A binder at this site has to cover greasy side chains without stranding the charged ones beside them. A helical stretch presents valine and phenylalanine among lysine, arginine and glutamate, and nearby loops add more of both kinds. The target is a helix-turn-helix transcriptional regulator from Atopobiaceae, or possibly one domain of it, and the binder is a 118-residue nanobody.

Target sequence: MLHAMQIIPDVARTHVCTQVEVDMRSMLKVRLFEADMSQKELAERVGVSKDTVWRWTTDEGVGSMTLRRAVEVSEVLGCDVDGQFGLFRR

Starting nanobody: QVQLQESGGGLVQAGGSLRLSCAGSGRTSSIYVVAWFRQAPGKEREFVSSIRMSDGSAVYRDSVKGRFTIARDNAANAVYLQMNSLKPEDTAVYYCAALLRREISDYWGQGTQVTVSS

The two are predicted to dock like this:
Amino acid sequence: MLHAMQIIPDVARTHVCTQVEVDMRSMLKVRLFEADMSQKELAERVGVSKDTVWRWTTDEGVGSMTLRRAVEVSEVLGCDVDGQFGLFRR
Amino acid sequence: QVQLQESGGGLVQAGGSLRLSCAGSGRTSSIYVVAWFRQAPGKEREFVSSIRMSDGSAVYRDSVKGRFTIARDNAANAVYLQMNSLKPEDTAVYYCAALLRREISDYWGQGTQVTVSS
């Protein structure tokens, strides 16, 4: 039982833990939803492609957003750069 | 799919209170964020409040902070908006909307009228 629990926590509970995302999650899709704004409209207002905005909505791509871009996006959306009401979550 | 139905709207005097409900049916376990929006005649629809279903984190537009409270009831598949200290400028059709984590489209209710008289 202890051997199974020791292995299972590494596999079963670690399966849950290792599938817990990296440190950052994109909140951009949520902030767009709250602002009632499309990805296309955000792209136009910030001056980037729609593909760039889409990338920023993904957990894998949000890290490509420079600090300058994050400030511009937060100003357009009326949200914060970081924190509970920001563009990403740890 | 997800269906949303608002209820709890009505006519109330300034200073009064109402509680709006947003009841969900269908694949409600996939809902990530529920938000309330409102639209007054001749005005653009505006954000009121949102709640993240996983941890209850709430956001409010500045003009309703301290007066409105959003809360979830996961067992009832519902989200509530408690509206206190109502003002005539709160008069609008109130919509609930849901954002699902893995879907592109949002889901919207049909709206419930809130009218605040002087």
């Amino acid at each position: 039982m202890l051997h199974a629990m020791q292995i299972i926590p590494d596999v079963a509970r670690t399966h849950v833990c290792t599938q817990v995302e990296v440190d950052m999650r994109s909140m951009l899709k949520v902030r767009l939803f709250e602002a009632d704004m499309s990805q296309k409209e955000l792209a136009e207002r910030v001056g980037v492609s729609k593909d760039t905005v889409w990338r920023w909505t993904t957990d894998e791509g949000v890290g490509s957003m420079t600090l300058r871009r994050a400030v511009e996006v937060s100003e357009v959306l009326g949200c914060d750069v970081d924190g509970q009401f920001g563009l990403f979550r740890r | 799919q997800v269906q949303l139905q608002e209820s709890g709207g009505g006519l109330v005097q300034a200073g009064g209170s109402l509680r709006l409900s947003c009841a969900g049916s269908g694949r409600t376990s996939s809902i990530y964020v529920v938000a309330w929006f409102r639209q007054a005649p001749g005005k653009e629809r505006e954000f009121v409040s949102s709640i993240r279903m996983s941890d209850g984190s709430a956001v409010y537009r500045d003009s309703v902070k301290g007066r409105f409270t959003i809360a979830r009831d996961n067992a009832a598949n519902a989200v509530y908006l408690q509206m206190n200290s109502l003002k005539p400028e709160d008069t609008a059709v109130y919509y609930c909307a849901a954002l699902l984590r893995r879907e592109i489209s949002d889901y919207w209710g049909q709206g419930t009228q809130v009218t605040v008289s002087s």

Every structure and binding outcome here is a computational prediction, not a measurement. Residues are numbered sequentially along each chain, not by an antibody scheme. Mutations are always in the binder, and each mutant is built on and compared with the best design so far, the incumbent.

The first mutant combines S50R and S57N in CDR2, where S50 hydrogen-bonds to and lies against target E34, and S57 hydrogen-bonds to target Q84. It is predicted to engage the target far less tightly than the starting design. No reliable binding mode emerges. Arginine could pair with glutamate in principle, but it may be too long for a space that serine fits.

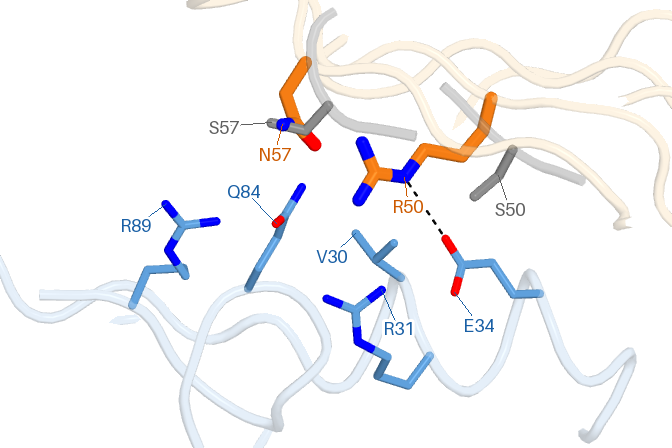
S50R and S57N with target V30, R31, E34, Q84 and R89, showing old side chains in gray, new ones in orange and target residues in blue. These views use one predicted model apiece and draw its polar contacts as dashes; the text goes by what most predictions agree on, which may be fewer bonds.

L99A and I104S alter CDR3, where L99 rests on target K29, V30 and F33, while I104 only grazes K29. Assessed for binding, this mutant is predicted to be far weaker than the incumbent. The complex cannot be modelled with confidence. Shortening L99 probably removes useful nonpolar cover, though I104S may contribute.

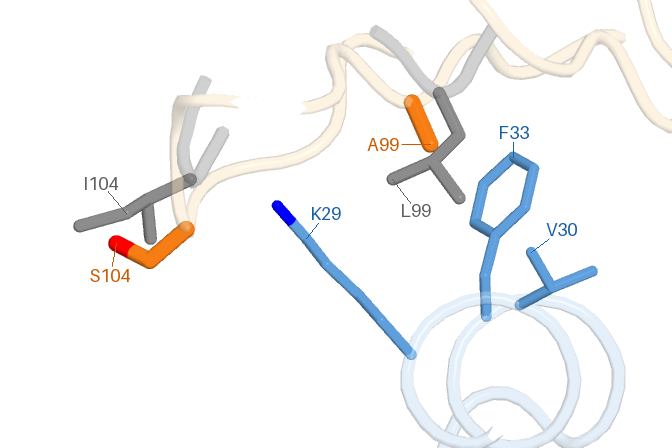
L99A and I104S with target K29, V30 and F33.

Next come Y32L in CDR1 and D106A in CDR3. Y32 leans on target V30, and D106 on target F33. With both installed, the nanobody is expected to prove a far superior binder, and it becomes the incumbent. L32 only brushes V30, A106 keeps the F33 contact, and binder L100 and R101 gain backbone hydrogen bonds to target K29. Removing a carboxylate from beside a phenyl ring plausibly lowers the cost of shedding water and lets CDR3 settle, but the credit belongs to the pair.

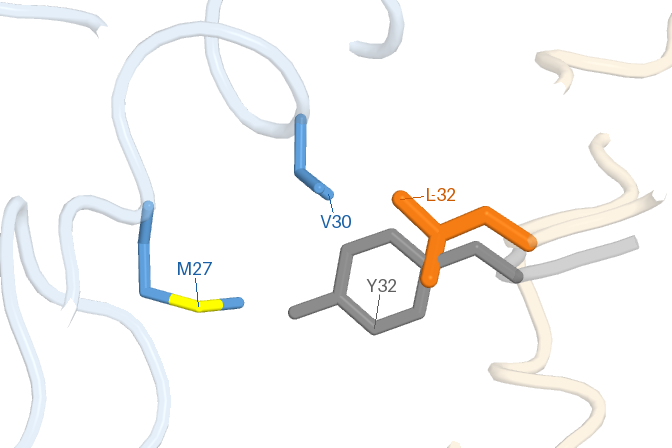
Y32L with target M27 and V30.

L99R and R102G change the leucine lying across target K29, V30 and F33, and a CDR3 arginine at the fringe of K29. Versus the incumbent, this mutant is probably a much weaker binder. Its placement on the target is uncertain. R99 would bring positive charge to a greasy patch beside a lysine, and glycine may loosen the loop.

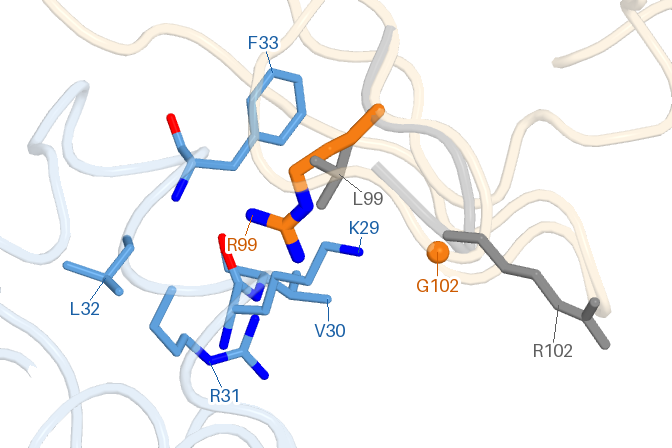
L99R and R102G, laid onto the earlier design's pose, with target K29, V30, R31, L32 and F33.

A35P and S50T replace a CDR1 alanine touching target F33 and the serine bonded to target E34. The model estimates that they greatly diminish binding, and it offers no trustworthy complex. Proline lacks the backbone NH that a β-strand uses for pairing, while threonine keeps the hydroxyl but adds a methyl that may not fit. Either could be responsible.

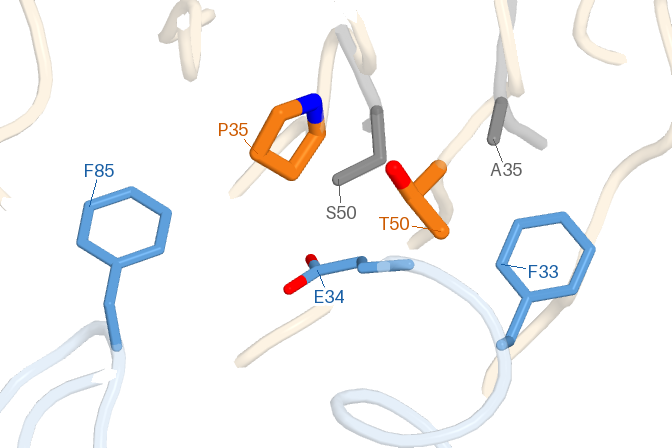
A35P and S50T with target F33, E34 and F85.

S50Y again changes the partner of target E34, this time with R52S, which removes a CDR2 arginine pressed against the like-charged target R89. The binder bearing both is predicted to engage the target far less tightly than the incumbent. No dependable pose results. Any relief of repulsion seems outweighed, perhaps because tyrosine carries its hydroxyl much farther out than serine does.

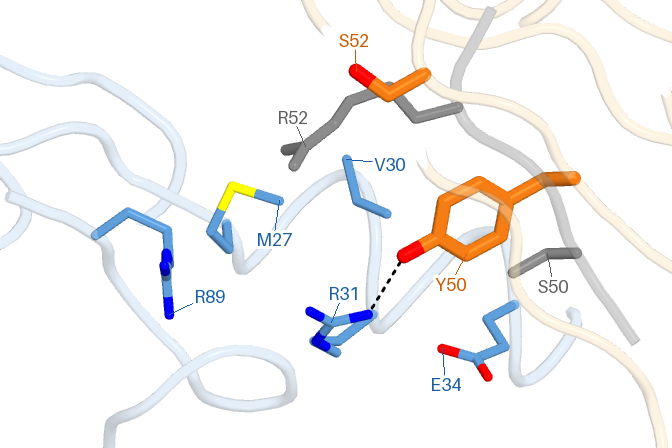
S50Y and R52S with target M27, V30, R31, E34 and R89.

L99G and L100A trim neighbouring leucines, the first covering target K29, V30 and F33, the second making a backbone hydrogen bond to K29. Computed binding is much weaker than the incumbent's, and the docking is unresolved. Alanine can still make a backbone bond, so the likelier culprit is glycine, which leaves the patch bare and the loop more flexible.

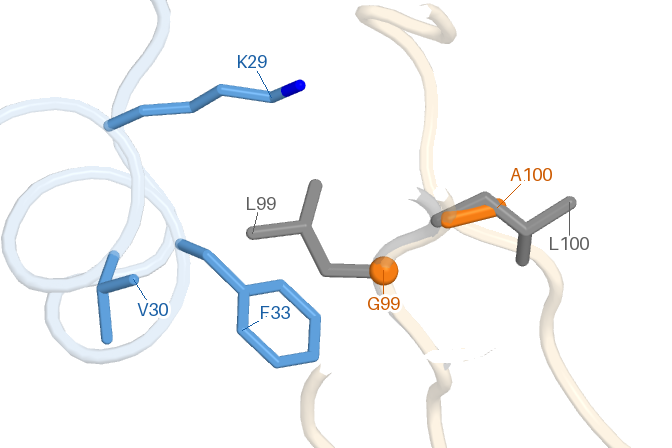
L99G and L100A, laid onto the earlier design's pose, with target K29, V30 and F33.

In S50D with R101K, the outgoing serine bonds to target E34 and the outgoing arginine has a backbone bond to target K29. With these installed, the nanobody is expected to be an inferior binder. K101 preserves the backbone bond, while D50 still lies against E34 but loses the hydrogen bond. Repulsion between the two carboxylates is the likely cost.

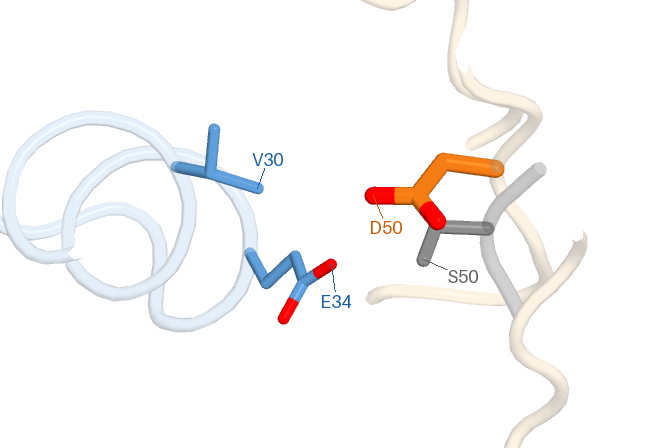
S50D with target V30 and E34.

R52W and L100W put tryptophans in place of the arginine against target R89 and the leucine with a backbone bond to target K29. Versus the incumbent, this is probably the weaker binder. W52 finds target M27 and V30, but W100 loses the bond and hardly reaches K29. The bulky ring may displace CDR3, costing more than the new packing returns.

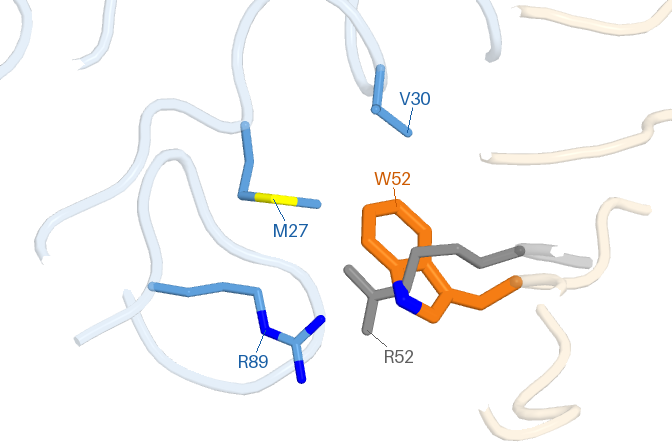
R52W with target M27, V30 and R89.

V33L and A97D alter a CDR1 valine that contacts target V30 and F33, and a CDR3 alanine that also meets F33. The model estimates a large loss of binding and cannot position the nanobody reliably. Aspartate would probably bury a charge against the ring, and leucine may crowd a space sized for valine.

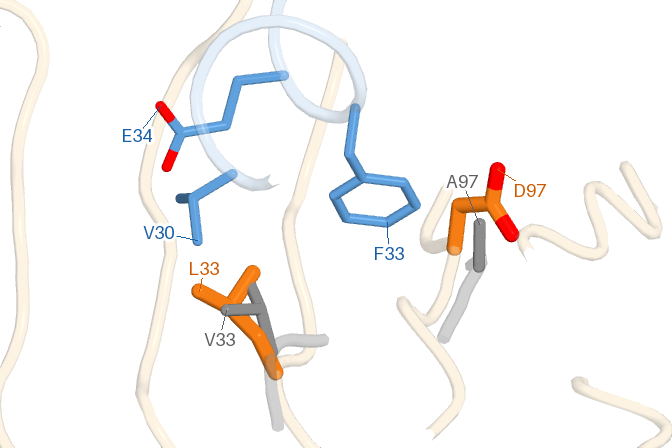
V33L and A97D with target V30, F33 and E34.

R52D reverses the charge facing target R89, and A106F enlarges the alanine resting on target F33. This mutant is predicted to engage the target about as tightly as the incumbent, which stays. D52 forms a salt bridge with R89, and F106 contacts both F33 and target D36. These attractive-looking contacts bring no net gain, perhaps because exposed salt bridges are worth little or because one mutation offsets the other.

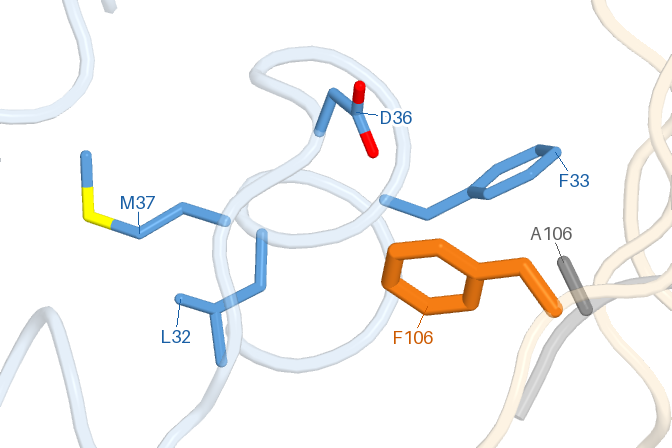
A106F with target L32, F33, D36 and M37.

M53L changes a CDR2 methionine with no lasting target contact, and accompanies L99R at the leucine spanning target K29, V30 and F33. Predicted binding is far weaker than the incumbent's, with no credible pose. L99R has now fared badly with different partners, which strengthens the inference that this position needs a sizeable nonpolar side chain.

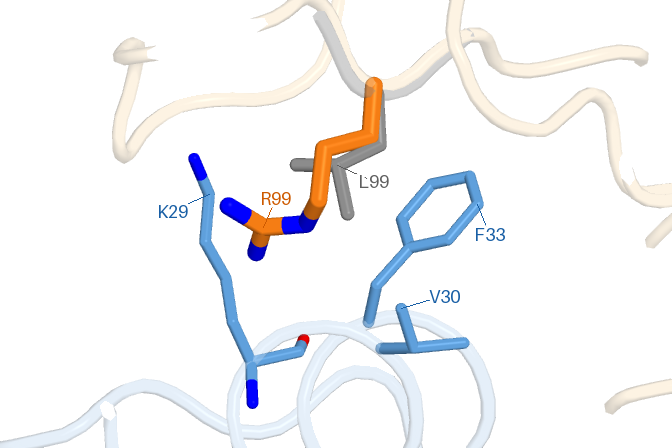
L99R, laid onto the earlier design's pose, with target K29, V30 and F33.

R52V and D55Y both lie in CDR2, where R52 presses on target R89 and D55 just skims it. With both installed, the nanobody is expected to prove a superior binder, and it becomes the incumbent, retaining Y32L and D106A. Y55 hydrogen-bonds to target R25 and lies against R89. V52 lightly touches target M27 and V30, while binder L99 loses its V30 contact. Tyrosine suits arginines, offering a flat face and a hydroxyl. Removing the repulsion may help too, though the other replacements of R52 brought no gain in their pairings.

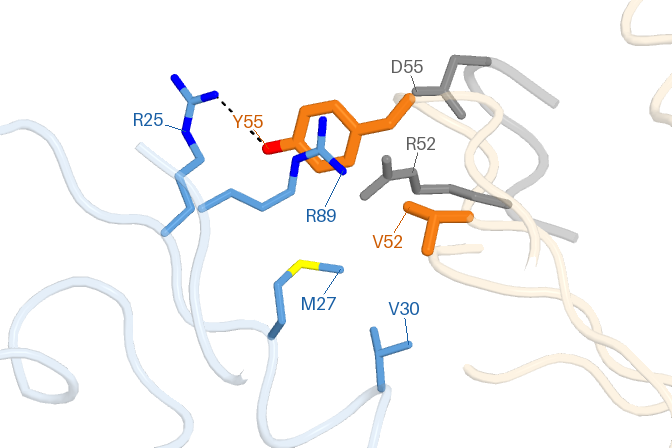
R52V and D55Y with target R25, M27, V30 and R89.

L32F and V59I enlarge a CDR1 leucine, by now seated on target V30, and a CDR2 valine on target F85. Versus the new incumbent, this mutant is probably the weaker binder. Both new residues keep those partners, and binder L99 even regains V30, so the contacts do not explain the decline.

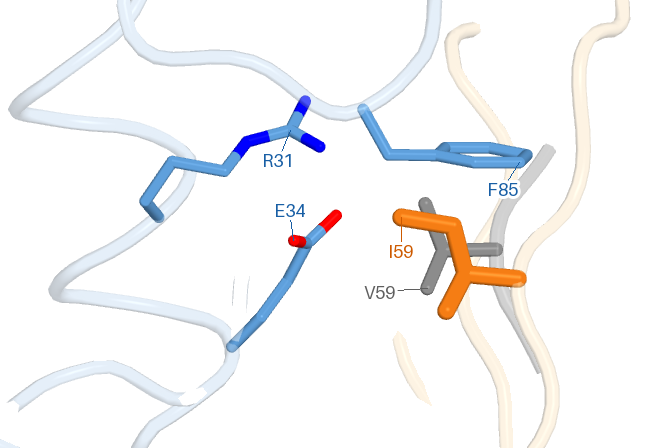
V59I with target R31, E34 and F85.

I104L changes a residue now without lasting target contact, and A106S adds a hydroxyl to the alanine on target F33. The model estimates that binding is greatly diminished. L104 remains uninvolved, S106 leaves F33, and binder L100 loses its backbone bond to target K29, although binder L99 recovers target V30. A polar group at 106 seems unwelcome, consistent with the earlier gain when aspartate was replaced.

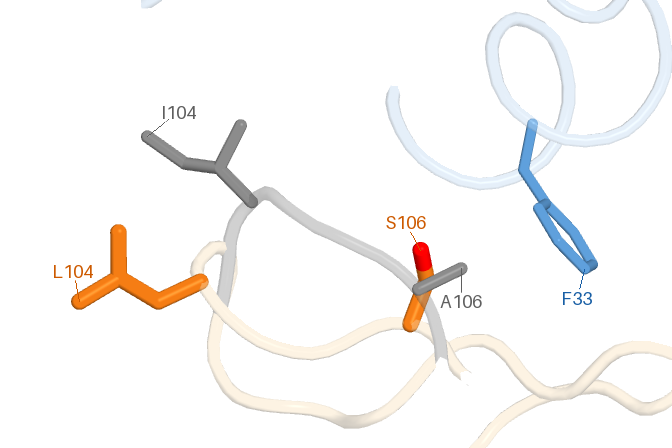
A106S and I104L with target F33.

A58P replaces a CDR2 alanine at the edge of target Q84 and F85, while A106L extends the side chain on target F33. The binder bearing both is predicted to engage the target far less tightly than the incumbent, and no convincing complex forms. Since the phenylalanine mutant held level, size at 106 is an incomplete explanation. Proline may distort CDR2, or leucine's branched shape may fit poorly.

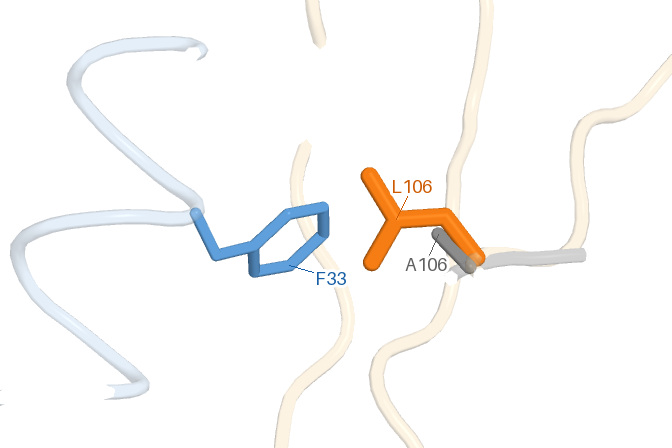
A106L with target F33.

The best design overall carries Y32L, R52V, D55Y and D106A. It is predicted to bind far better than the starting nanobody, with a confidently modelled interface.

Final nanobody: QVQLQESGGGLVQAGGSLRLSCAGSGRTSSILVVAWFRQAPGKEREFVSSIVMSYGSAVYRDSVKGRFTIARDNAANAVYLQMNSLKPEDTAVYYCAALLRREISAYWGQGTQVTVSS

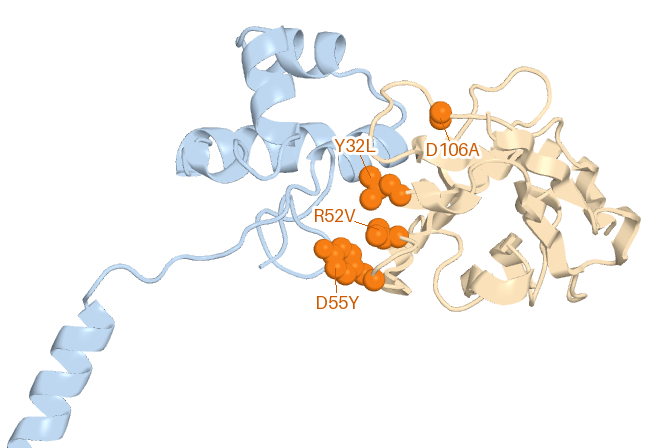
The final complex, with the target pale blue, the binder pale orange and side chains that differ from the start as orange spheres.

The predictions favor a close nonpolar enclosure for target F33, supplied by binder V33, A35, F37, A97, L99 and A106. Leucine appears important at 99, and alanine serves well at 106. Binder L32 and V33 cover target V30, and binder V59 covers target F85.

Around that core, the predictions favor well-placed polar partners. Target E34 takes a small hydroxyl from binder S50, with binder F47 alongside, and target D36 pairs with framework R45. Target K29 is held by backbone hydrogen bonds from binder L100, R101 and E103, so the shape of CDR3 probably matters. Target R25 and R89 suit tyrosine at binder position 55, with valine at 52.

The changes to avoid are charged or polar side chains against F33, shrinking L99, bulk or negative charge at 50, and proline at 35 or 58. Because the mutations all came in pairs, these preferences remain inferences about each position.